Antibody recognition of a MazG-like protein from Flavobacterium

The starting design is an antibody Fv modelled against a MazG-like family protein from Flavobacterium. All structures and outcomes here come from computation, with no experiment behind them.

Target: MYKLEELQPLIIEWAREKDLIKLENAPKQRLKLIEECGELASAILKNNVELQKDAVGDIFVVLIILSRQVKSEINLDFENFKVETNDITNLLLDITYTYDRPDTEIVWLNELSNLLKLDLTECVNLAWNEIKDRKGNTINGTFLKN

Starting design: VH: QVQLVQSGAEVKKPGSSVKVSCKASGGSINDFAVSWVRQAPGQGLEWMGWIMAIRRVANYAQKFQGRVIITADESSNTAYMELNSLKSEDTAVYYCAKPRWGLYYYDDDDSPDNEEIWGQGTMVTVSS VL: DIVLTQTPLSLPVSLGDQASISCRSSQSIDEEDGVLELHWYLQKPGQSPKLLIYKISNRASGVPDRFSGSGSGTDFTLKISRVEAEDLGVYFCSQERNTGRMTFGAGTKLELK

A model of the two together, with the target as the first chain:
């Protein structure tokens, strides 16, 4: 099981190999972010913890890729941030609302995972294990699985 | 045009706290980040942190984490920096600034709205 | 932490001289990563710092074209083609991460001989 600091470069390298790291791909990556946030909302409504873990991990992967597409640094030292929002719905809306800063959206994801009582590192490891051997091509800004 | 006006100079004793205000005019504090930087007498500049008021998130330099609290009050259009457990080495001029980077990644860096604006500075002296 | 080393710390000049100030970064600036930006500030006595050059070579609004910035990797230079009285003060290089975190050099005082 990797630490988050180890997972970030692995996800970036995977995304580079899949030709995802281009600014022109960012609009569709934001649509992917909205899709994964919708899956998290669905998992919450169904009270399904395993689907919540899957969605949280997938959101993290999406945000890491988006950060490289828009050249935004991700800071995983969450202790250096103060988040005043403490409501699951508002945090999820904040993550999906804007095009603006993966660096703050990932801080909101960490806070959201804490409110859901999920281990963010576990969630991201699950997502990484699912994608690490995946084959496919990037077409029109979207990774398409073979 | 955005302007930043800071509160007046303060003299403090060691162990106390100071809270410096930074009032914006010509624009809403919800439209830009407020960054805080200090400069000890005859010394260089040291970044302390920033706040995005509309996003309700603040970010701190690790050196000041645990001692600094950066907040904003939308109703007064004012940002605040509070530094606790003051020491003599905290004697400095404290500046607030609106940085060039915007709340939106794709903003044009050459836009007049992306101008970097500094407050006039607030001298805080910590002495016995 | 990135350390920025400025040389010289003091630069005496006559009006009309060309001036050159160096800034060395402890870590290389990589334009492809886009996370590290190098800037220059001027602080006149009793005033707040003012942004002069951003992203190595771009002049901020209202900055005369006698100011130019250059460099790559770890080595950066600010040049003033003809020093005027209004240019006197302390020059700082700074590194800014695109998350808004900053570090600054110790400064170079541009002063009359």
């Amino acid at each position: 099981m990797y630490k988050l600091e180890e997972l970030q470069p692995l996800i970036i390298e995977w995304a580079r190999e899949k030709d995802l790291i281009k600014l022109e791909n960012a609009p569709k990556q934001r649509l992917k972010l909205i899709e994964e946030c919708g899956e998290l909302a669905s998992a919450i409504l169904k009270n399904n913890v395993e689907l919540q873990k899957d969605a949280v991990g997938d959101i993290f992967v999406v945000l890491i890729i988006l950060s490289r597409q828009v050249k935004s640094e991700i800071n995983l030292d969450f202790e250096n941030f103060k988040v005043e929002t403490n409501d699951i719905t508002n945090l999820l809306l904040d993550i999906t609302y804007t095009y603006d800063r993966p660096d703050t959206e990932i801080v909101w994801l960490n806070e959201l995972s804490n409110l859901l009582k999920l281990d963010l590192t576990e969630c991201v490891n699950l997502a990484w294990n699912e994608i690490k051997d995946r084959k496919g091509n990037t077409i029109n800004g979207t990774f398409l699985k073979n | 045009q955005v302007q930043l006006v800071q509160s007046g100079a303060e003299v403090k004793k060691p162990g106390s706290s100071v809270k410096v205000s930074c009032k914006a005019s010509g624009g809403s504090i919800n439209d830009f980040a407020v960054s805080w930087v200090r400069q000890a007498p005859g010394q260089g500049l040291e970044w302390m942190g920033w706040i995005m008021a509309i996003r309700r998130v603040a970010n701190y330099a690790q050196k000041f984490q645990g001692r600094v609290i950066i907040t904003a009050d939308e109703s007064s259009n004012t940002a605040y920096m509070e530094l606790n457990s003051l020491k003599s080495e905290d004697t400095a001029v404290y500046y607030c600034a609106k940085p060039r980077w915007g709340l939106y990644y794709y903003d044009d860096d050459d836009s007049p709205d992306n101008e970097e604006i500094w407050g006039q500075g607030t001298m805080v002296t910590v002495s016995s | 932490d990135i350390v920025l080393t400025q040389t010289p710390l003091s630069l005496p000049v006559s009006l009309g001289d060309q001036a050159s100030i160096s800034c060395r970064s402890s870590q290389s600036i990589d334009e492809e990563d886009g996370v590290l930006e190098l800037h220059w500030y001027l602080q006149k006595p009793g005033q707040s710092p003012k942004l002069l050059i951003y992203k190595i070579s771009n002049r901020a609004s209202g900055v005369p074209d006698r100011f130019s910035g250059s460099g790559s990797g770890t080595d950066f230079t600010l040049k003033i083609s003809r020093v005027e009285a209004e240019d006197l003060g302390v020059y700082f290089c700074s590194q800014e991460r695109n998350t808004g975190r900053m570090t600054f050099g110790a400064g170079t005082k541009l002063e009359l001989k």

Numbering runs sequentially along each chain and follows no antibody scheme. Antibody residues are marked heavy or light, and all others belong to the target.

Heavy Arg56, Ala58 and Tyr60, in and just beyond CDR-H2, pair backbone to backbone with target Glu84, Lys82 and Asn80. Between them, heavy Val57 and Asn59 rest on target Phe81. Heavy Arg55 forms a salt bridge with Asp100, while CDR-H3 lays aromatic rings against Val70 and the loop from Tyr99 to Arg101. CDR-L3 gathers around Glu73. Each round mutates the best design so far, called the template.

Round 1. Put simply, heavy A58S + light E32D + light R97L leaves predicted binding about where it was. Heavy Ser58 keeps the backbone bond to Lys82, and light Asp32 only grazes Lys71. Light Leu97 gives up the salt bridge to Glu73 but still lies against it, while heavy Arg55 gains a hydrogen bond to Thr104. The bridge seems dispensable in this combination. The template is unchanged.

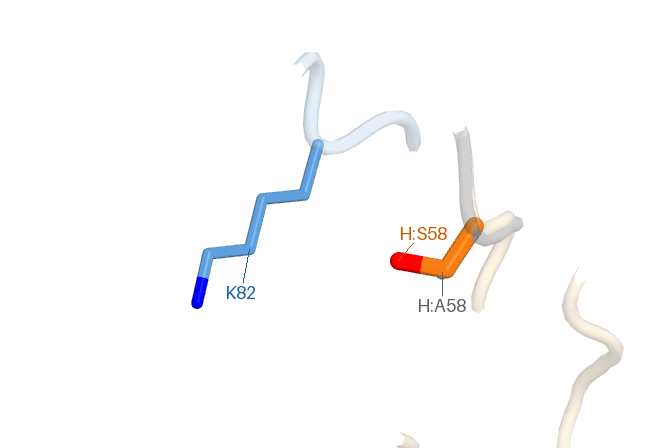
Heavy A58S beside target Lys82, with the old side chain gray, the new one orange and the target blue. These views use one predicted model apiece and draw its polar contacts as dashes; the description keeps to bonds found in a majority of the models.

Round 2. Consider heavy V57R, which is predicted to worsen binding greatly. The valine sits against the ring of Phe81. The variant cannot be placed reliably on the target, so its contacts are unknown, but a long, charged side chain probably suits this hydrophobic spot poorly.

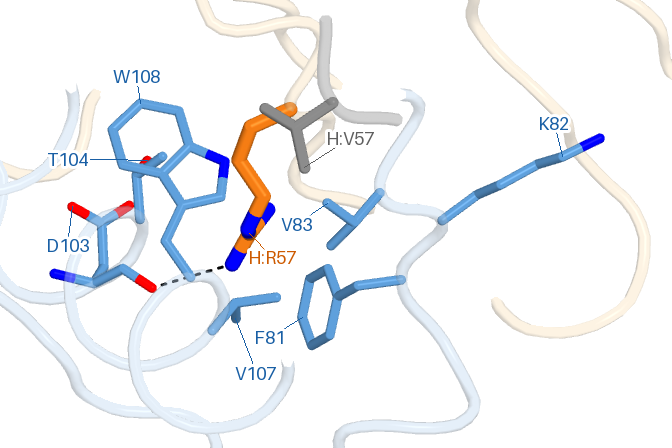
Heavy V57R among target Phe81, Val83, Thr104, Val107 and Trp108.

Round 3. With light R97S, the antibody is expected to bind far less readily. Arginine offers Glu73 both charge and packing surface, and the serine variant yields no trustworthy model of the complex. Since leucine is tolerated in round 1, albeit alongside other mutations, lost bulk is a likelier cause than lost charge.

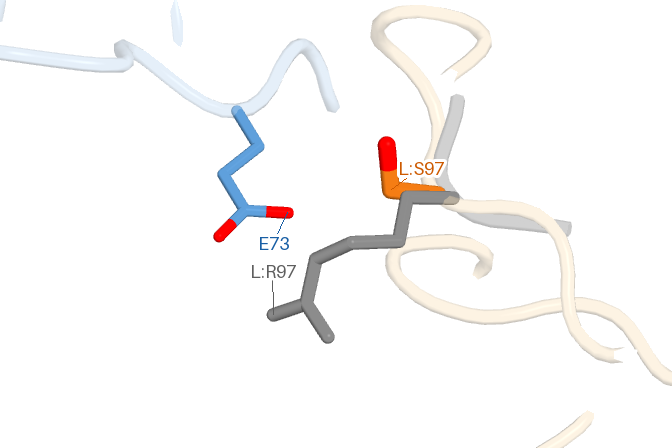
Light R97S beside target Glu73.

Round 4. The complex with the heavy M52N + heavy Y105V + light G34Y variant is modelled as far weaker than the template's. In the template, heavy Met52 leans on Thr104, heavy Tyr105 contacts Asp100 and Val70 and hydrogen-bonds to the latter's backbone, and light Gly34 has no lasting contact. The variant's placement is uncertain. Shrinking two contacting side chains may be costly, but no single mutation can be blamed.

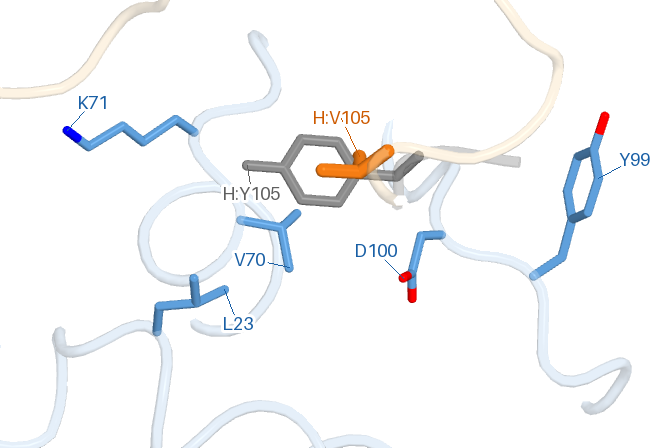
Heavy Y105V near target Val70, Lys71, Tyr99 and Asp100.

Round 5. Put simply, heavy W50S + heavy A58L + light R101G makes the antibody stick far less tightly in the prediction. No dependable arrangement emerges, and the old contacts explain little: heavy Trp50 only brushes Phe81 and Thr104, light Arg101 hardly reaches Asn75, and heavy Ala58 bonds through its backbone. Removing two large side chains might disturb the antibody's own loops.

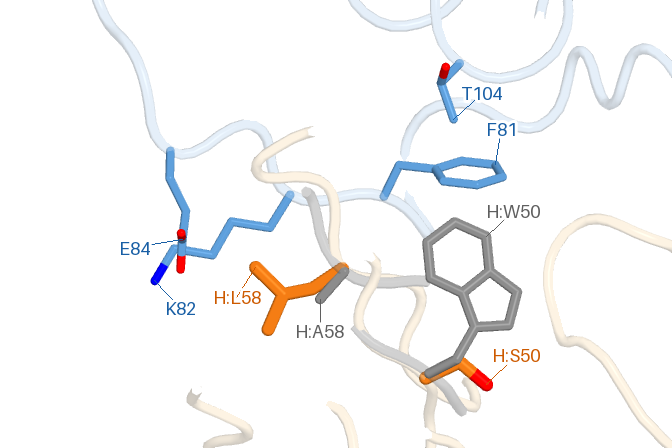
Heavy A58L and heavy W50S with target Phe81, Lys82, Glu84 and Thr104.

Round 6. Consider heavy R56H + light T99N, which sharply worsens computed binding. Heavy Arg56 pairs with the backbone of Glu84, and light Thr99 sits against Asp103. Histidine could in principle keep the backbone bond, and without a reliable structure of the variant the cause remains open.

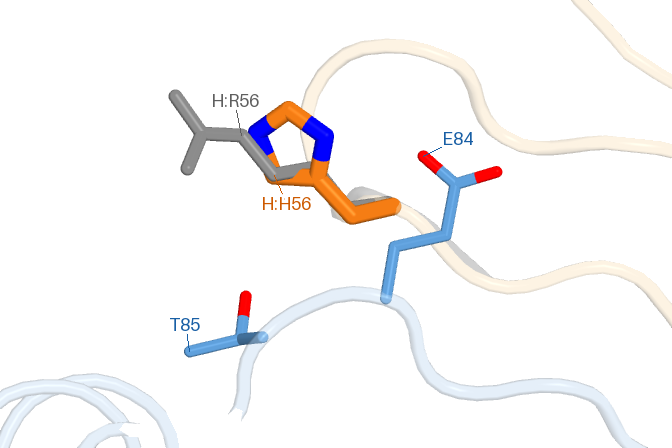
Heavy R56H beside target Glu84 and Thr85.

Round 7. Carrying heavy A58M + heavy G102T, the antibody is predicted to bind much as before. Heavy Met58 retains the backbone bond and adds side-chain contact with Lys82 and Glu84, while heavy Thr102 loses the glycine's faint touch on target Arg101. The added packing either counts for little or is offset. The starting design remains the template.

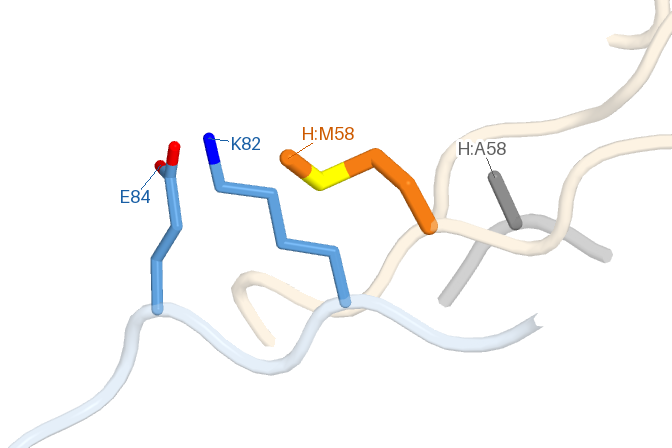
Heavy A58M with target Lys82 and Glu84.

Round 8. The complex with the heavy V57I + heavy N59Y variant is predicted to hold more tightly than the template's. Both original residues pack only against Phe81. One carbon larger, heavy Ile57 also reaches Val83, Thr104 and Val107, spanning the target's strand and helix. Heavy Tyr59 lies against Asn80 and Phe81 and hydrogen-bonds to Asn75 and Asp77. Fuller nonpolar packing and the reach of the tyrosine hydroxyl may both help, though their shares cannot be separated. Both mutations enter the template.

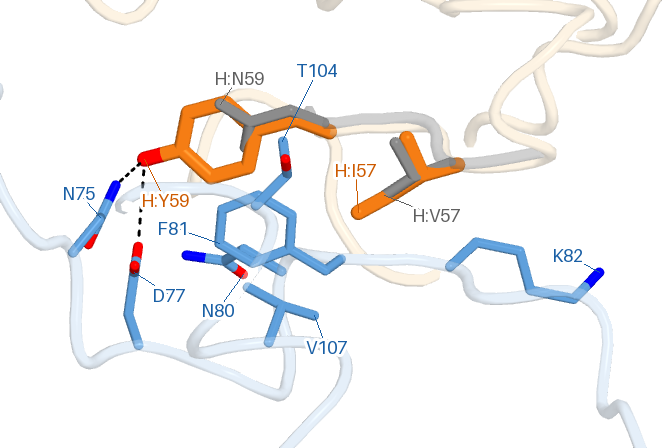
Heavy V57I + heavy N59Y with target Asn75, Asp77, Asn80, Phe81, Thr104 and Val107.

Round 9. Put simply, light V35F tightens predicted binding. Where valine meets only Glu73, this CDR-L1 phenylalanine covers Arg68, Lys71, Ser72 and Glu73, at the end of a helix and the following loop. These residues are polar, but their backbones and methylene groups plausibly give a flat ring room to rest. The gain comes despite a lost hydrogen bond from heavy Tyr59 to Asn75, and the mutation is carried forward.

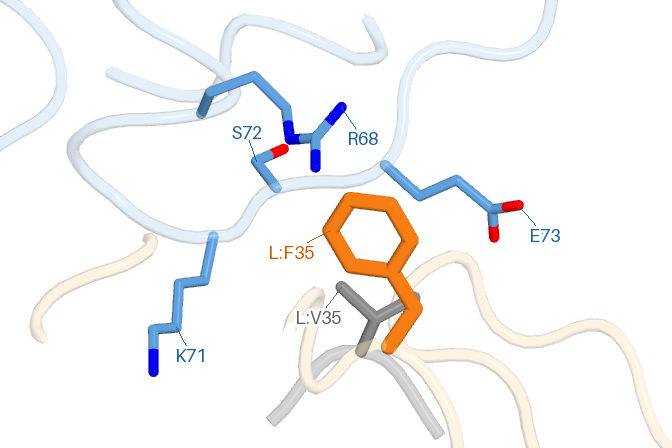
Light V35F with target Arg68, Lys71, Ser72 and Glu73.

Round 10. Consider light G100F, which is expected to worsen binding. Glycine has no steady partner on the target, whereas the new ring meets Asn75, Phe81 and Asp103. Heavy Tyr59, however, loses its hydrogen bond and packing with Asp77, even as it regains the bond to Asn75. The ring may crowd that tyrosine, or CDR-L3 may need glycine's flexibility. The template keeps the glycine.

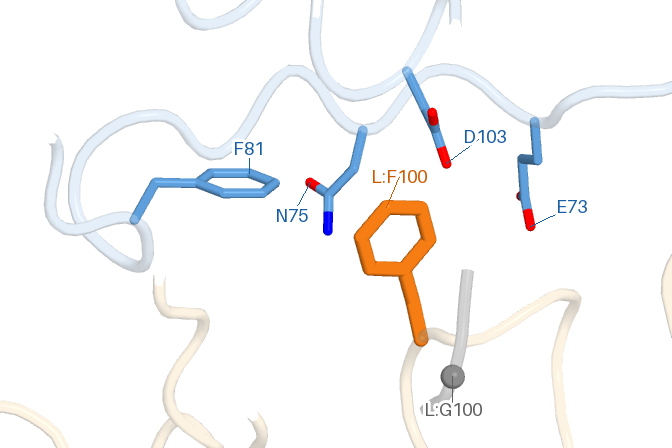
Light G100F with target Glu73, Asn75, Phe81 and Asp103.

Round 11. Given heavy M52I + heavy R55K + heavy A58S, the antibody is predicted to bind more readily. In the current template, heavy Arg55 bonds to Thr104 and the Tyr99 backbone but sits near the like charge of target Arg101. Heavy Lys55 forms a salt bridge with Asp100, keeps the Thr104 bond and adds a backbone hydrogen bond with Trp108. Heavy Ile52 only skims Thr104, where methionine packs against both it and Arg101, and heavy Ser58 preserves the strand pairing. Better charge placement is a plausible cause, but it is not isolated. All three mutations join the template.

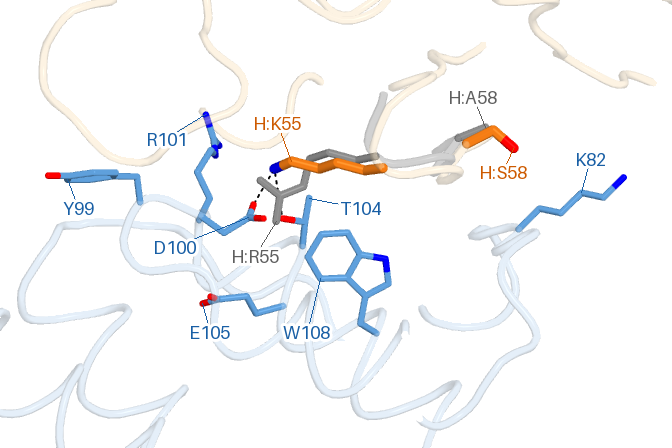
Heavy R55K and heavy A58S with target Lys82, Asp100, Arg101, Thr104 and Trp108.

Round 12. The complex with the heavy K55S variant is computed to be much weaker than the template's. Serine still contacts Trp108, but it replaces the Asp100 salt bridge with a hydrogen bond and leaves Thr104. Nearby, heavy Tyr104 parts from Tyr97 and Asp100, and heavy Tyr105 loses its backbone bond to Tyr99. This single mutation suggests that a long, positive side chain here both grips the target and helps seat CDR-H3.

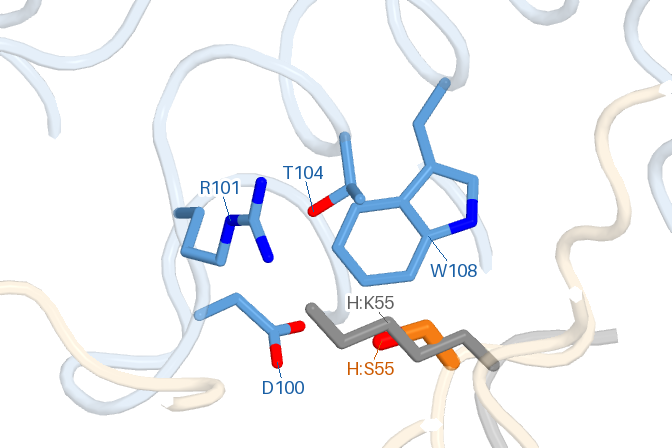
Heavy K55S with target Asp100, Arg101, Thr104 and Trp108.

Round 13. Put simply, heavy S58L + heavy G102W + heavy Y104R greatly loosens predicted binding. Heavy Leu58 adds packing on Lys82 and Glu84, like the methionine tolerated in round 7. Heavy Trp102 loses the glycine's backbone bond to target Arg101. Heavy Arg104 trades the tyrosine's packing across Tyr97, Tyr99 and Asp100 for a glancing contact with that same positive residue. The heavy Lys55 salt bridge also disappears. Suspicion falls on the CDR-H3 mutations, though neither is tested alone.

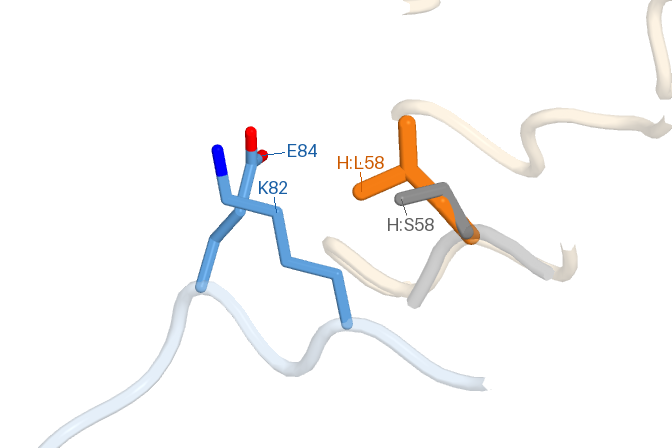
Heavy S58L with target Lys82 and Glu84.

Round 14. Consider heavy L103Y, which weakens modelled binding. Leucine lies at the fringe of Asp100 and Arg101, and tyrosine just reaches Arg101, so direct contacts explain little. Heavy Lys55 loses its hold on Thr104 and heavy Tyr104 comes away from Asp100, suggesting that the larger ring shifts its neighbours. The template stands.

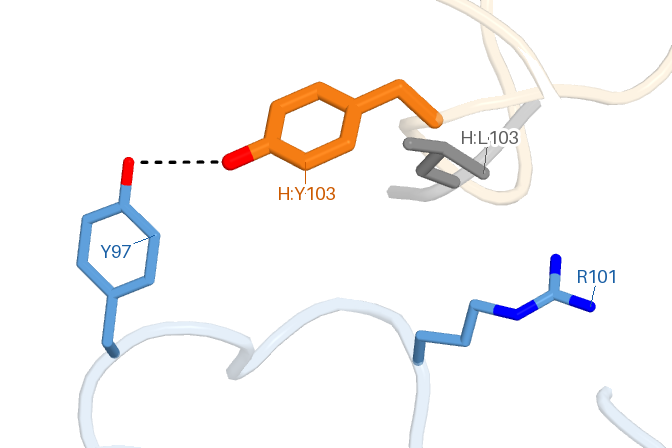
Heavy L103Y near target Tyr97 and Arg101.

The best design is the template from round 11, combining heavy M52I + R55K + V57I + A58S + N59Y with light V35F. It is predicted to bind far better than the starting design, and its interface is modelled with confidence.

Final design: VH: QVQLVQSGAEVKKPGSSVKVSCKASGGSINDFAVSWVRQAPGQGLEWMGWIIAIKRISYYAQKFQGRVIITADESSNTAYMELNSLKSEDTAVYYCAKPRWGLYYYDDDDSPDNEEIWGQGTMVTVSS VL: DIVLTQTPLSLPVSLGDQASISCRSSQSIDEEDGFLELHWYLQKPGQSPKLLIYKISNRASGVPDRFSGSGSGTDFTLKISRVEAEDLGVYFCSQERNTGRMTFGAGTKLELK

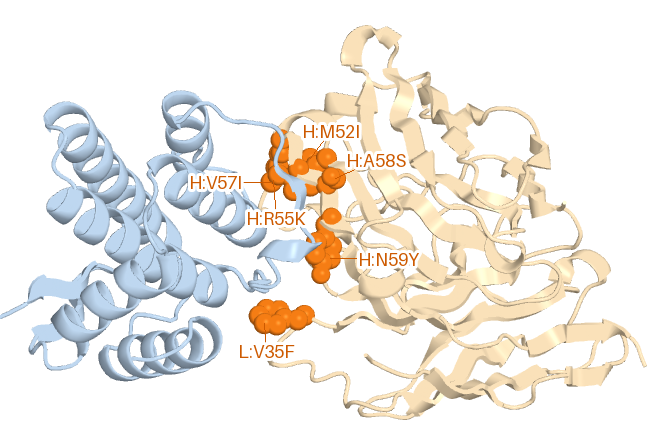
The whole final complex, with the target pale blue, the antibody pale orange and side chains that differ from the start as orange spheres.

The predictions favor a binder that pairs its backbone with target Asn80, Lys82 and Glu84 and surrounds Phe81, using a branched hydrophobe at heavy 57 together with a tyrosine at heavy 59 that reaches Asn75 and Asp77. Heavy 58 appears to work through its backbone and accepts alanine, serine or methionine, while leucine occurs only in combinations that fare poorly. Around Asp100, they favor lysine at heavy 55, with tyrosines at heavy 104 to 106 covering Tyr99. Around Glu73, they favor an aromatic ring at light 35 and a side chain large enough to pack at light 97. They disfavor arginine at heavy 57, serine at heavy 55 or light 97, and added rings at light 100 or heavy 103, where extra bulk seems to cost neighbouring residues their contacts.